# Reshaping a nanobody against a Myxococcota peptidoglycan-binding protein

The nanobody covers a mostly helical surface on a peptidoglycan-binding protein from Myxococcota. Exposed leucines sit among glutamates there, beside a loop carrying two prolines and an arginine.

Target sequence: MNSRSMLDALGYGTDRRELERFQRDYNRLPPKRLLPLTGRFDEATAQAIELAYESRELFKLARDGV

Starting nanobody: QVQLQESGGGLVQPGGSLRLSCAASGSTSSIVIMGWYRQVPGKERELVATIGSKGFSDFADSARGRFTISRGNAKNTVYLQMNNLKPEDTAVYYCWSLSLLGGIEETWGQGTQVTVSS

Modelled complex:
Amino acid sequence: MNSRSMLDALGYGTDRRELERFQRDYNRLPPKRLLPLTGRFDEATAQAIELAYESRELFKLARDGV
Amino acid sequence: QVQLQESGGGLVQPGGSLRLSCAASGSTSSIVIMGWYRQVPGKERELVATIGSKGFSDFADSARGRFTISRGNAKNTVYLQMNNLKPEDTAVYYCWSLSLLGGIEETWGQGTQVTVSS
């Protein structure tokens, strides 16, 4: 499964604005690793998507469960 | 509850290597993410590396390419291999975890000192 498919499964589109939205959401949630807000599939963002997908129950709860 | 115990810190010369270990106990099946933060006196704790339950990892920019993170056979132990150490890597290193146990819960170890000195 590639980063684009993982991002889609997390509920994000793959255009620049949607990828920037992922970066912003990731940055405010634990572990609070700060991605550059580029809207691009750089190495750091790809790693973040993979971790968020692997832990998607926790990620979605943290993002949505306010 | 989860408890975390770090080990493996010490004194090392610049360019050297060190391996930190973190053993988790208690409600370990609830752990979703484990990782390492570090803290220099007078500064906030900063992320170093994290690893998910299936082995996906993420790194702070300062650690990327020099450090690796891995899990032990039982997945209750996490290792941080630190290579090409620099004086700016000197800090107290804390093991950290996120668990799903009725909610999202953070757990911190007590820390292990790493000193990189010329």

Every structure and outcome here comes from computer prediction, and none from an experiment. Residues are numbered sequentially along each chain, without an antibody numbering scheme. Each design makes swaps in the nanobody's parent sequence, meaning the best one so far.

## 1. G52S and F56G

In CDR2, Gly52 grazes target Leu51 and Glu54, while Phe56 rests against target Glu50 and Glu54, forming a backbone hydrogen bond with the latter. Do G52S and F56G improve predicted binding?

No, it declines, and the parent sequence stays. The model finds no reliable placement. Serine may crowd the helix, or glycine may surrender useful packing.

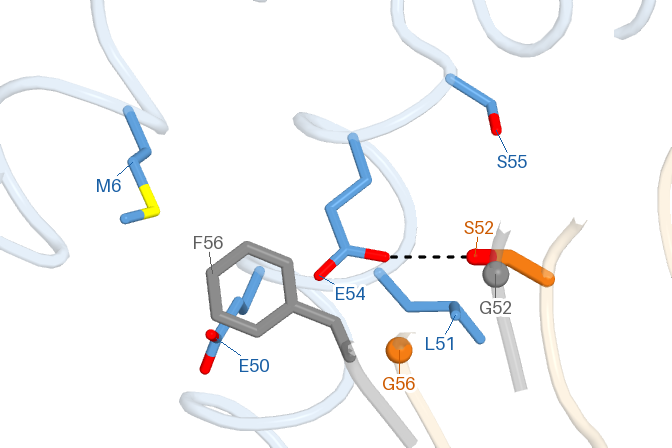
F56G and G52S near target Glu50, Leu51 and Glu54, with old side chains gray, new ones orange and target residues blue. Throughout, dashed lines are the polar contacts of just the one model drawn; only those that persist from model to model count as bonds in the text.

## 2. T50E and K54L

In CDR2, Thr50 touches target Pro31, and Lys54 meets target Glu54 through packing and a backbone hydrogen bond. Does the T50E, K54L design lose affinity?

No, it gains predicted affinity and becomes the parent sequence. The binder's Glu50 forms a salt bridge with target Arg33, hydrogen-bonds to target Tyr26 and touches target Leu51, while Leu54 keeps lysine's contacts. Framework Tyr37 and Trp108 settle against target Pro31. These additions plausibly outweigh the loss of the binder's Leu47 packing and Phe56 backbone bond, though neither swap is tested alone.

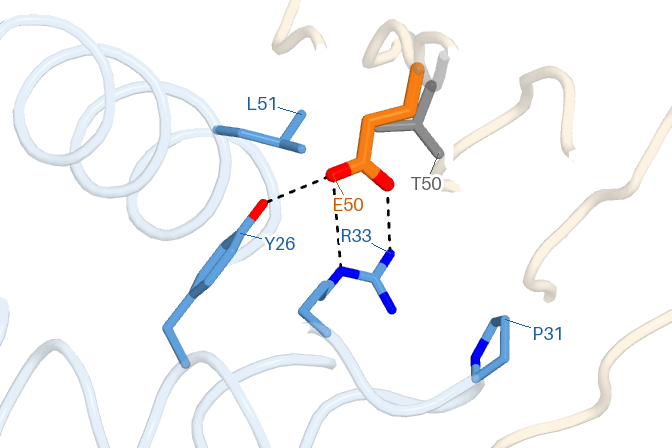
T50E among target Tyr26, Pro31, Arg33 and Leu51.

## 3. D58Y and L100F

Asp58 in CDR2 hydrogen-bonds to target Tyr26, and Leu100 in CDR3 lies against target Glu57. With D58Y and L100F, is modelled binding tighter or looser?

Neither: it is about the same, so the parent sequence stands. Tyr58 contacts target Leu35, Ala44, Gln47 and Ala48, Phe100 shifts to target Leu61, and the binder's Phe59 gains a backbone bond to target Gln47. The new contacts may only repay those given up.

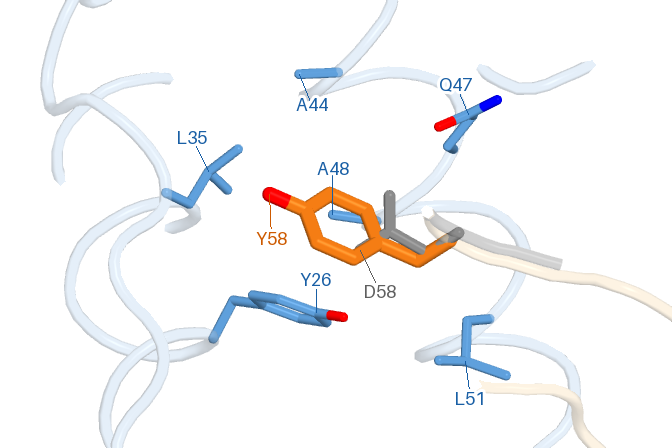
D58Y near target Tyr26, Leu35, Ala44, Gln47 and Ala48.

## 4. L54N, L98V and L100W

The binder's Leu54 contacts target Glu54. In CDR3, Leu98 touches target Pro30 and Leu58, and Leu100 touches target Glu57. How does a design with L54N, L98V and L100W fare?

It fares far worse in prediction and is dropped. No dependable complex emerges. Valine may be too short to reach both hydrophobic partners, but the other swaps could also contribute.

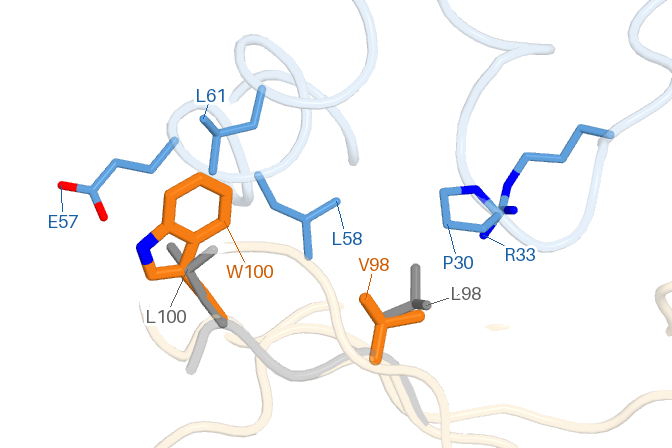
L100W and L98V overlaid on the parent's pose, near target Pro30, Glu57, Leu58 and Leu61.

## 5. S53V and F56L

Ser53 in CDR2 makes a backbone bond to target Glu54, and Phe56 covers target Met6, Glu50 and Glu54. How do S53V and F56L affect computed binding?

Very negatively, and both are discarded. The nanobody's position becomes uncertain. Branched valine might strain the loop, or leucine might fit the helix poorly.

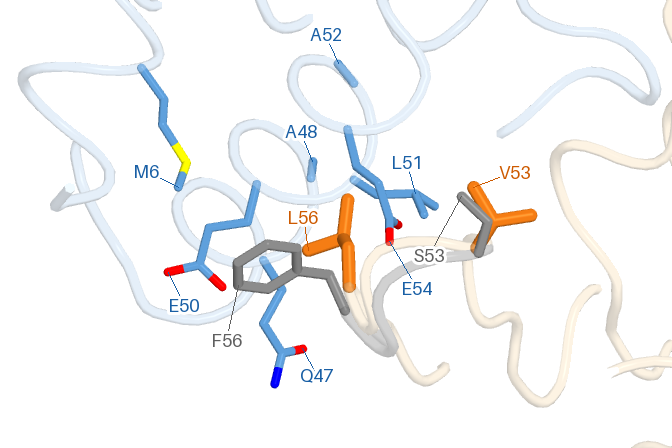
F56L and S53V overlaid on the parent's pose, near target Met6, Glu50 and Glu54.

## 6. F56W and S57A

The binder's Phe56 lies across target Met6, Glu50 and Glu54, while its neighbor Ser57 skims target Gln47. Do F56W and S57A make a better binder?

No, the prediction is for a much worse one, and the parent sequence remains. With no trustworthy structure, one can only suggest that tryptophan's larger ring is hard to accommodate.

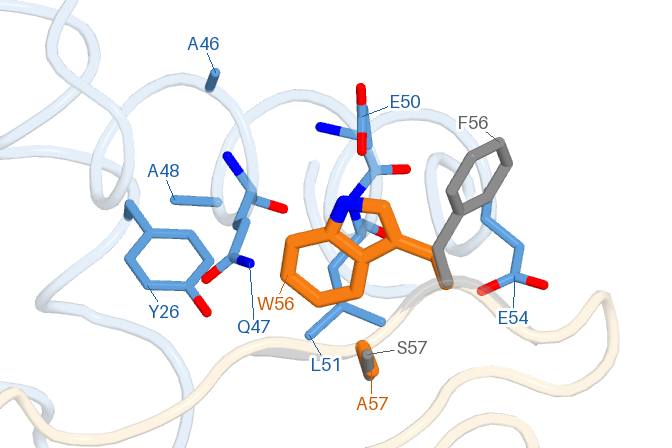
F56W and S57A overlaid on the parent's pose, near target Gln47, Glu50 and Glu54.

## 7. E50D and I104Y

The binder's Glu50 engages target Tyr26, Arg33 and Leu51. Ile104 in CDR3 nestles against target Leu58, Leu61 and Ala62. Does binding improve with E50D and I104Y?

No, predicted binding falls sharply, and neither swap is kept. The model cannot settle on an arrangement. Aspartate keeps the charge but may lack reach, while tyrosine may overfill the hydrophobic patch.

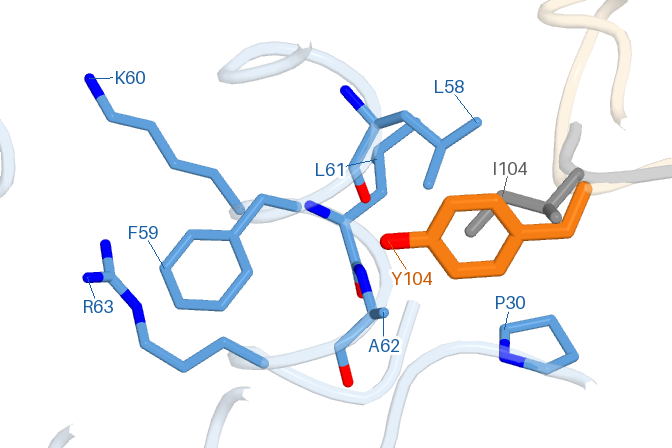
I104Y overlaid on the parent's pose, near target Leu58, Leu61 and Ala62.

## 8. F56Y, L98Y and S99N

The binder's Phe56 touches target Met6, Glu50 and Glu54. In CDR3, Leu98 spans target Pro30 and Leu58, and Ser99 brushes that same leucine. Do F56Y, L98Y and S99N cost affinity?

Yes, much predicted affinity is lost, so the design is set aside. Its contacts cannot be read reliably. Either tyrosine could push a hydroxyl into a space with no hydrogen-bonding partner.

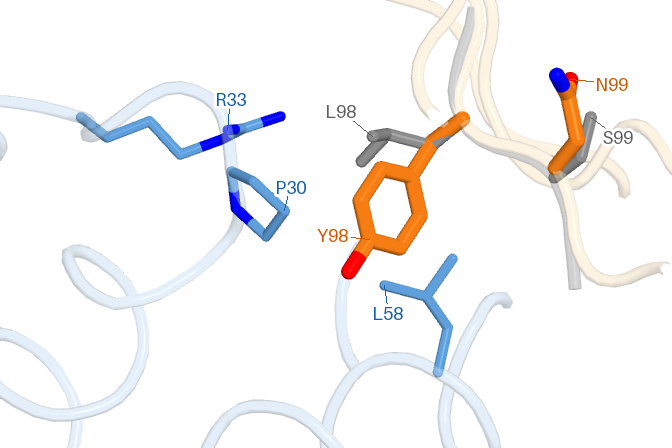
L98Y and S99N overlaid on the parent's pose, near target Pro30, Arg33 and Leu58.

## 9. G52K, W96Q and L100Y

The binder's Gly52 sits close to target Leu51 and Glu54. In CDR3, Trp96 rests on target Pro31 and Leu100 on target Glu57. With G52K, W96Q and L100Y, does the nanobody hold more tightly or more loosely?

Far more loosely, the model predicts, and the parent sequence stays. No clear binding mode appears. Lysine may not fit where glycine does, and glutamine removes a typically favorable contact between an aromatic ring and proline.

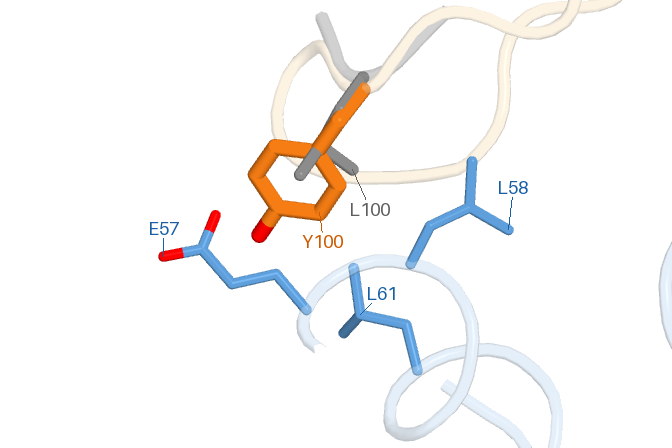
L100Y overlaid on the parent's pose, near target Glu57, Leu58 and Leu61.

## 10. S53K and S57Y

The binder's Ser53 has a backbone bond to target Glu54, and Ser57 hardly reaches target Gln47. How does the S53K, S57Y design compare with the parent sequence?

It fares about equally in prediction and is not adopted. Lys53 keeps the backbone bond and Tyr57 remains marginal, which suggests that both side chains lie largely outside the interface.

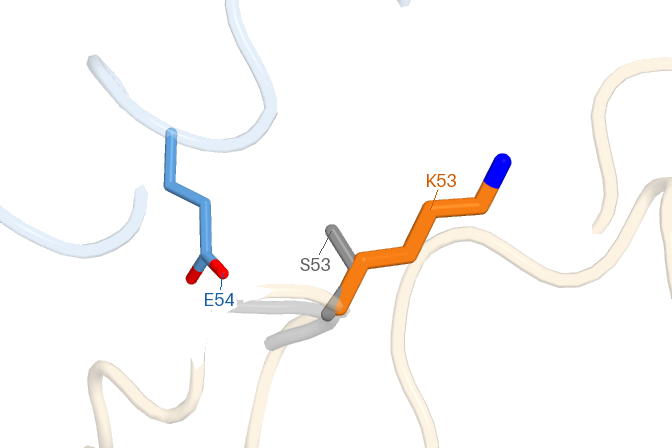
S53K beside target Glu54.

## 11. D58E and I104T

The binder's Asp58 hydrogen-bonds to target Tyr26, and Ile104 covers target Leu58, Leu61 and Ala62. What do D58E and I104T do to binding?

They greatly weaken it in the model and are dropped. No convincing placement is found. Threonine may cover the hydrophobic patch poorly, and glutamate may carry its charge into unsuitable surroundings.

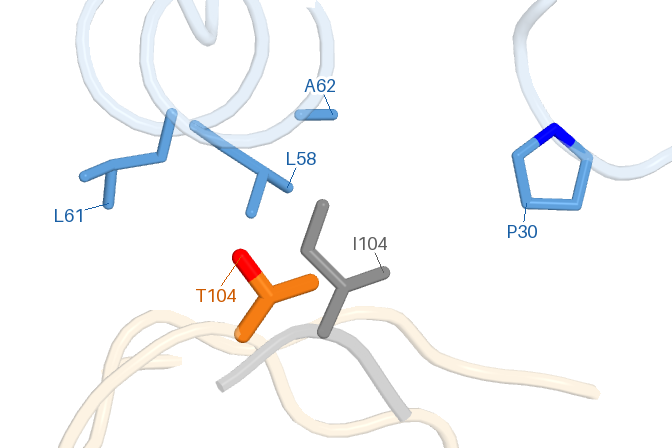
I104T near target Pro30, Leu58, Leu61 and Ala62.

## 12. S53R and D58V

In CDR2, Ser53 bonds through the backbone to target Glu54, and Asp58 bonds to target Tyr26. Do S53R and D58V yield a better binder?

Yes, a far better one by prediction, and it becomes the parent sequence. Val58 trades the hydrogen bond for packing against target Gln47 and Leu51, and Arg53 keeps its backbone bond. The binder's Phe56 and Phe59 gain backbone bonds to target Glu54 and Gln47, respectively. Compact, uncharged valine may seat CDR2 more snugly. Arginine could also complement the acidic helix, although no salt bridge appears.

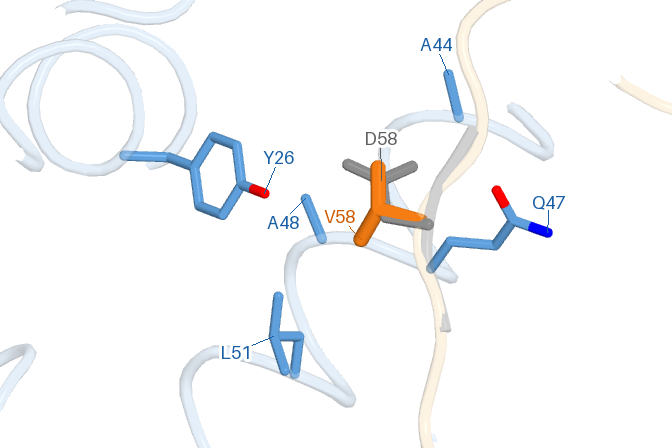
D58V near target Tyr26, Gln47 and Leu51.

## 13. I51V and L100K

Ile51 in CDR2 grazes target Leu51, while the binder's Leu100 now touches target Glu57 and Leu58. Is binding improved by I51V and L100K?

No, predicted binding is on a par, leaving the parent sequence in place. Val51 stays peripheral, Lys100 keeps both contacts and adds target Leu61, and the binder's Ile33 reaches target Leu58. Lysine's hydrocarbon stem probably stands in for leucine.

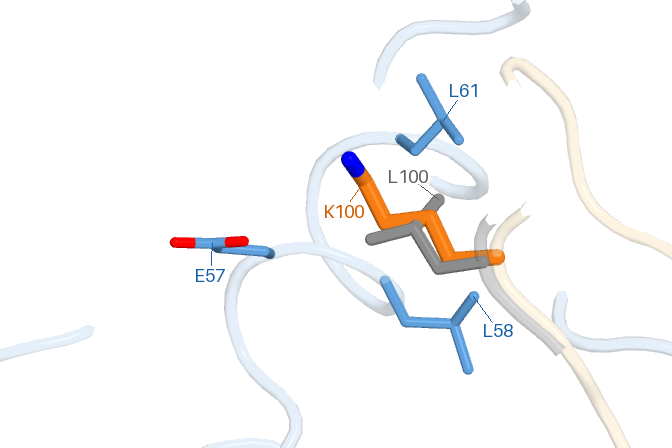
L100K near target Glu57, Leu58 and Leu61.

## 14. E50T, L54G and F56T

The binder's Glu50 engages target Tyr26, Arg33 and Leu51. Its Leu54 and Phe56 both contact target Glu54, with Phe56 also covering target Met6 and Glu50. Do E50T, L54G and F56T sacrifice affinity?

No, computed affinity rises, making this the parent sequence. Thr50 gives up the salt bridge and hydrogen bond, and Gly54 retains only its backbone bond. Thr56 fits against target Glu50, Leu51 and Glu54, keeping its backbone bond to Glu54 and adding another hydrogen bond to it. The binder's Ile33 and Glu106 pick up target Leu58 and Pro30, respectively. A closer fit to the helix may outweigh the losses, though credit belongs to the three swaps together.

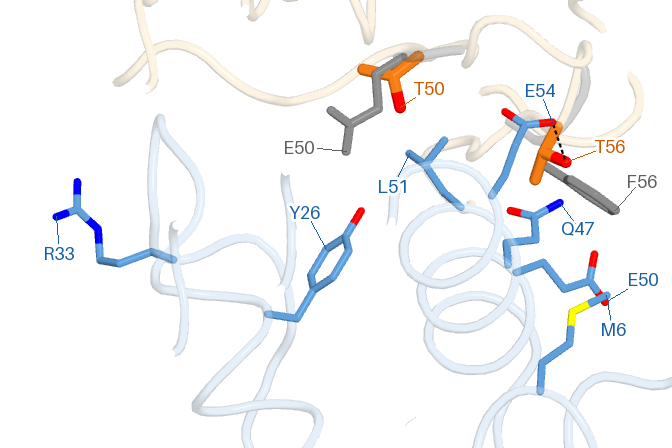
F56T and E50T near target Tyr26, Arg33, Glu50, Leu51 and Glu54.

## 15. I33V and G55Q

Ile33 in CDR1 presses against target Leu51, Ser55 and Leu58, while Gly55 in CDR2 skims target Glu54. Do I33V and G55Q tighten or loosen binding?

They loosen it greatly in the model and are not kept. Val33 only brushes target Ser55, and Gln55 adds no contact. The binder's Thr56 and Ile104 lose packing against target Glu54 and Leu58, respectively. Shortening isoleucine may leave a central gap, though replacing glycine could also distort CDR2.

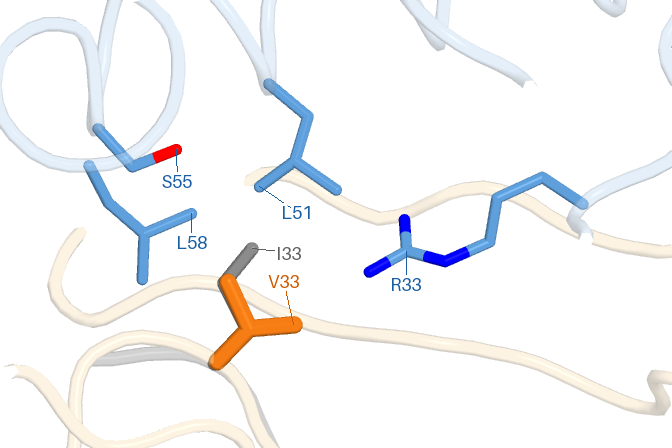
I33V near target Leu51, Ser55 and Leu58.

## 16. I33Q and L98M

The binder's Ile33 meets target Leu51, Ser55 and Leu58, and its Leu98 meets target Pro30 and Leu58. How does the I33Q, L98M design fare?

Far worse, by prediction, so the parent sequence holds. The complex is too uncertain to interpret, but polar glutamine probably suits the target's leucines poorly, and flexible methionine may pack less firmly.

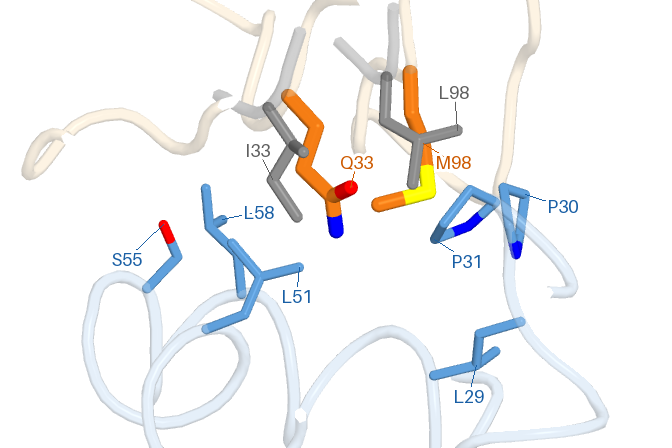
I33Q and L98M near target Pro30, Leu51, Ser55 and Leu58.

## 17. I33L and S99I

The binder's Ile33 spans target Leu51, Ser55 and Leu58, the last of which its Ser99 lightly touches. How does binding respond to I33L and S99I?

Predicted binding suffers badly, and both swaps are discarded. Leu33 retains only target Leu51, and Ile99 finds no lasting partner. The binder's Leu47 and Thr50 gain contact with target Pro31 as Tyr37 loses it, and Arg53 and Thr56 lose their backbone bonds to target Glu54. Leucine's different branching may tilt the nanobody, or Ile99 may reshape CDR3.

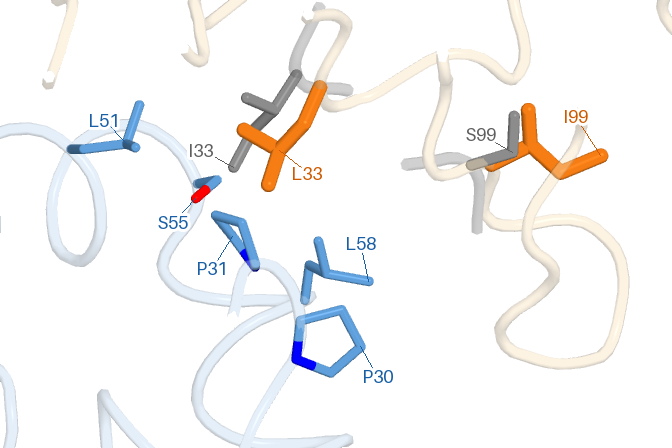
I33L and S99I near target Pro31, Leu51, Ser55 and Leu58.

## 18. G52S and F59I

In CDR2, Gly52 grazes target Leu51 and Glu54, and Phe59 makes a backbone bond to target Gln47. Do G52S and F59I make the nanobody a better binder?

No, it is expected to be much worse, and the parent sequence stays. Ser52 gains a hydrogen bond to target Glu54, but the binder loses its backbone bonds at positions 53, 56 and 59, along with Ile33's contact with target Ser55. Even a small side chain at 52 may wedge CDR2 away, although F59I could share the blame.

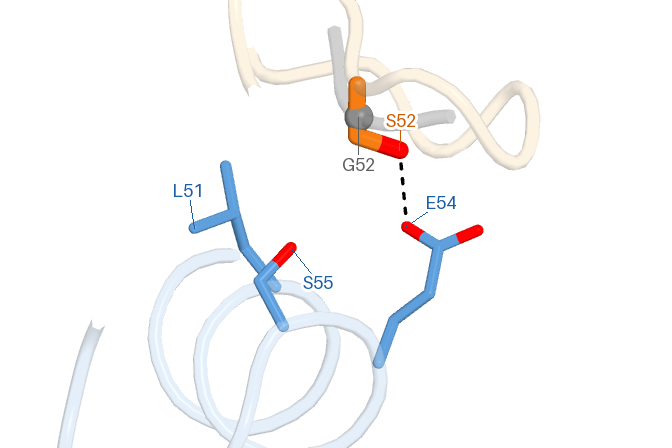
G52S near target Leu51, Glu54 and Ser55.

## What this target wants

Design 14 is the best overall, with predicted binding far better than the start and a confidently modelled interface. It carries S53R, K54G, F56T and D58V, with position 50 back at threonine.

Final nanobody: QVQLQESGGGLVQPGGSLRLSCAASGSTSSIVIMGWYRQVPGKERELVATIGRGGTSVFADSARGRFTISRGNAKNTVYLQMNNLKPEDTAVYYCWSLSLLGGIEETWGQGTQVTVSS

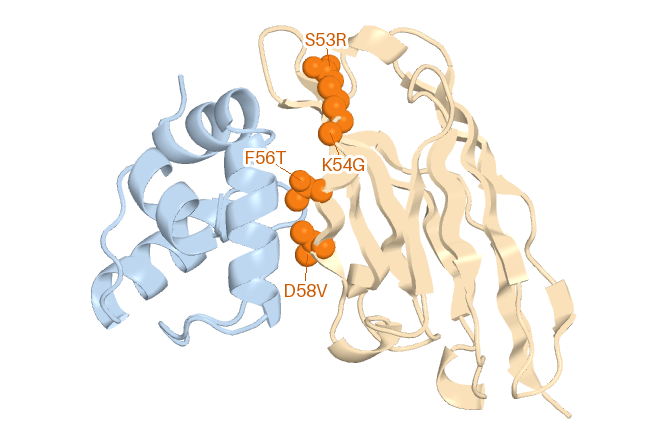
The final complex, with the target pale blue, the binder pale orange and side chains that differ from the start as orange spheres.

Because the swaps always come in groups, preferences at single positions are inferences. The predictions favor a CDR2 lying close along the helix, with backbone bonds from positions 53, 54 and 56 to target Glu54 and from 59 to target Gln47. That arrangement goes with glycine at 52, a small hydrogen-bonding threonine at 56 and a compact, nonpolar valine at 58.

They also favor keeping the binder's aliphatic Val32, Ile33, Leu98 and Ile104 around target Leu58, and its aromatic Tyr37, Trp96 and Trp108 around target Pro31. Binder positions 53, 57 and 100 accept some variety, and a salt bridge from 50 is dispensable: in the final model, framework Glu44 pairs with target Arg33.

The predictions argue against adding a side chain at binder position 52, reshaping 33, 98 or 104 even conservatively, or gaining one hydrogen bond at the expense of several along the backbone.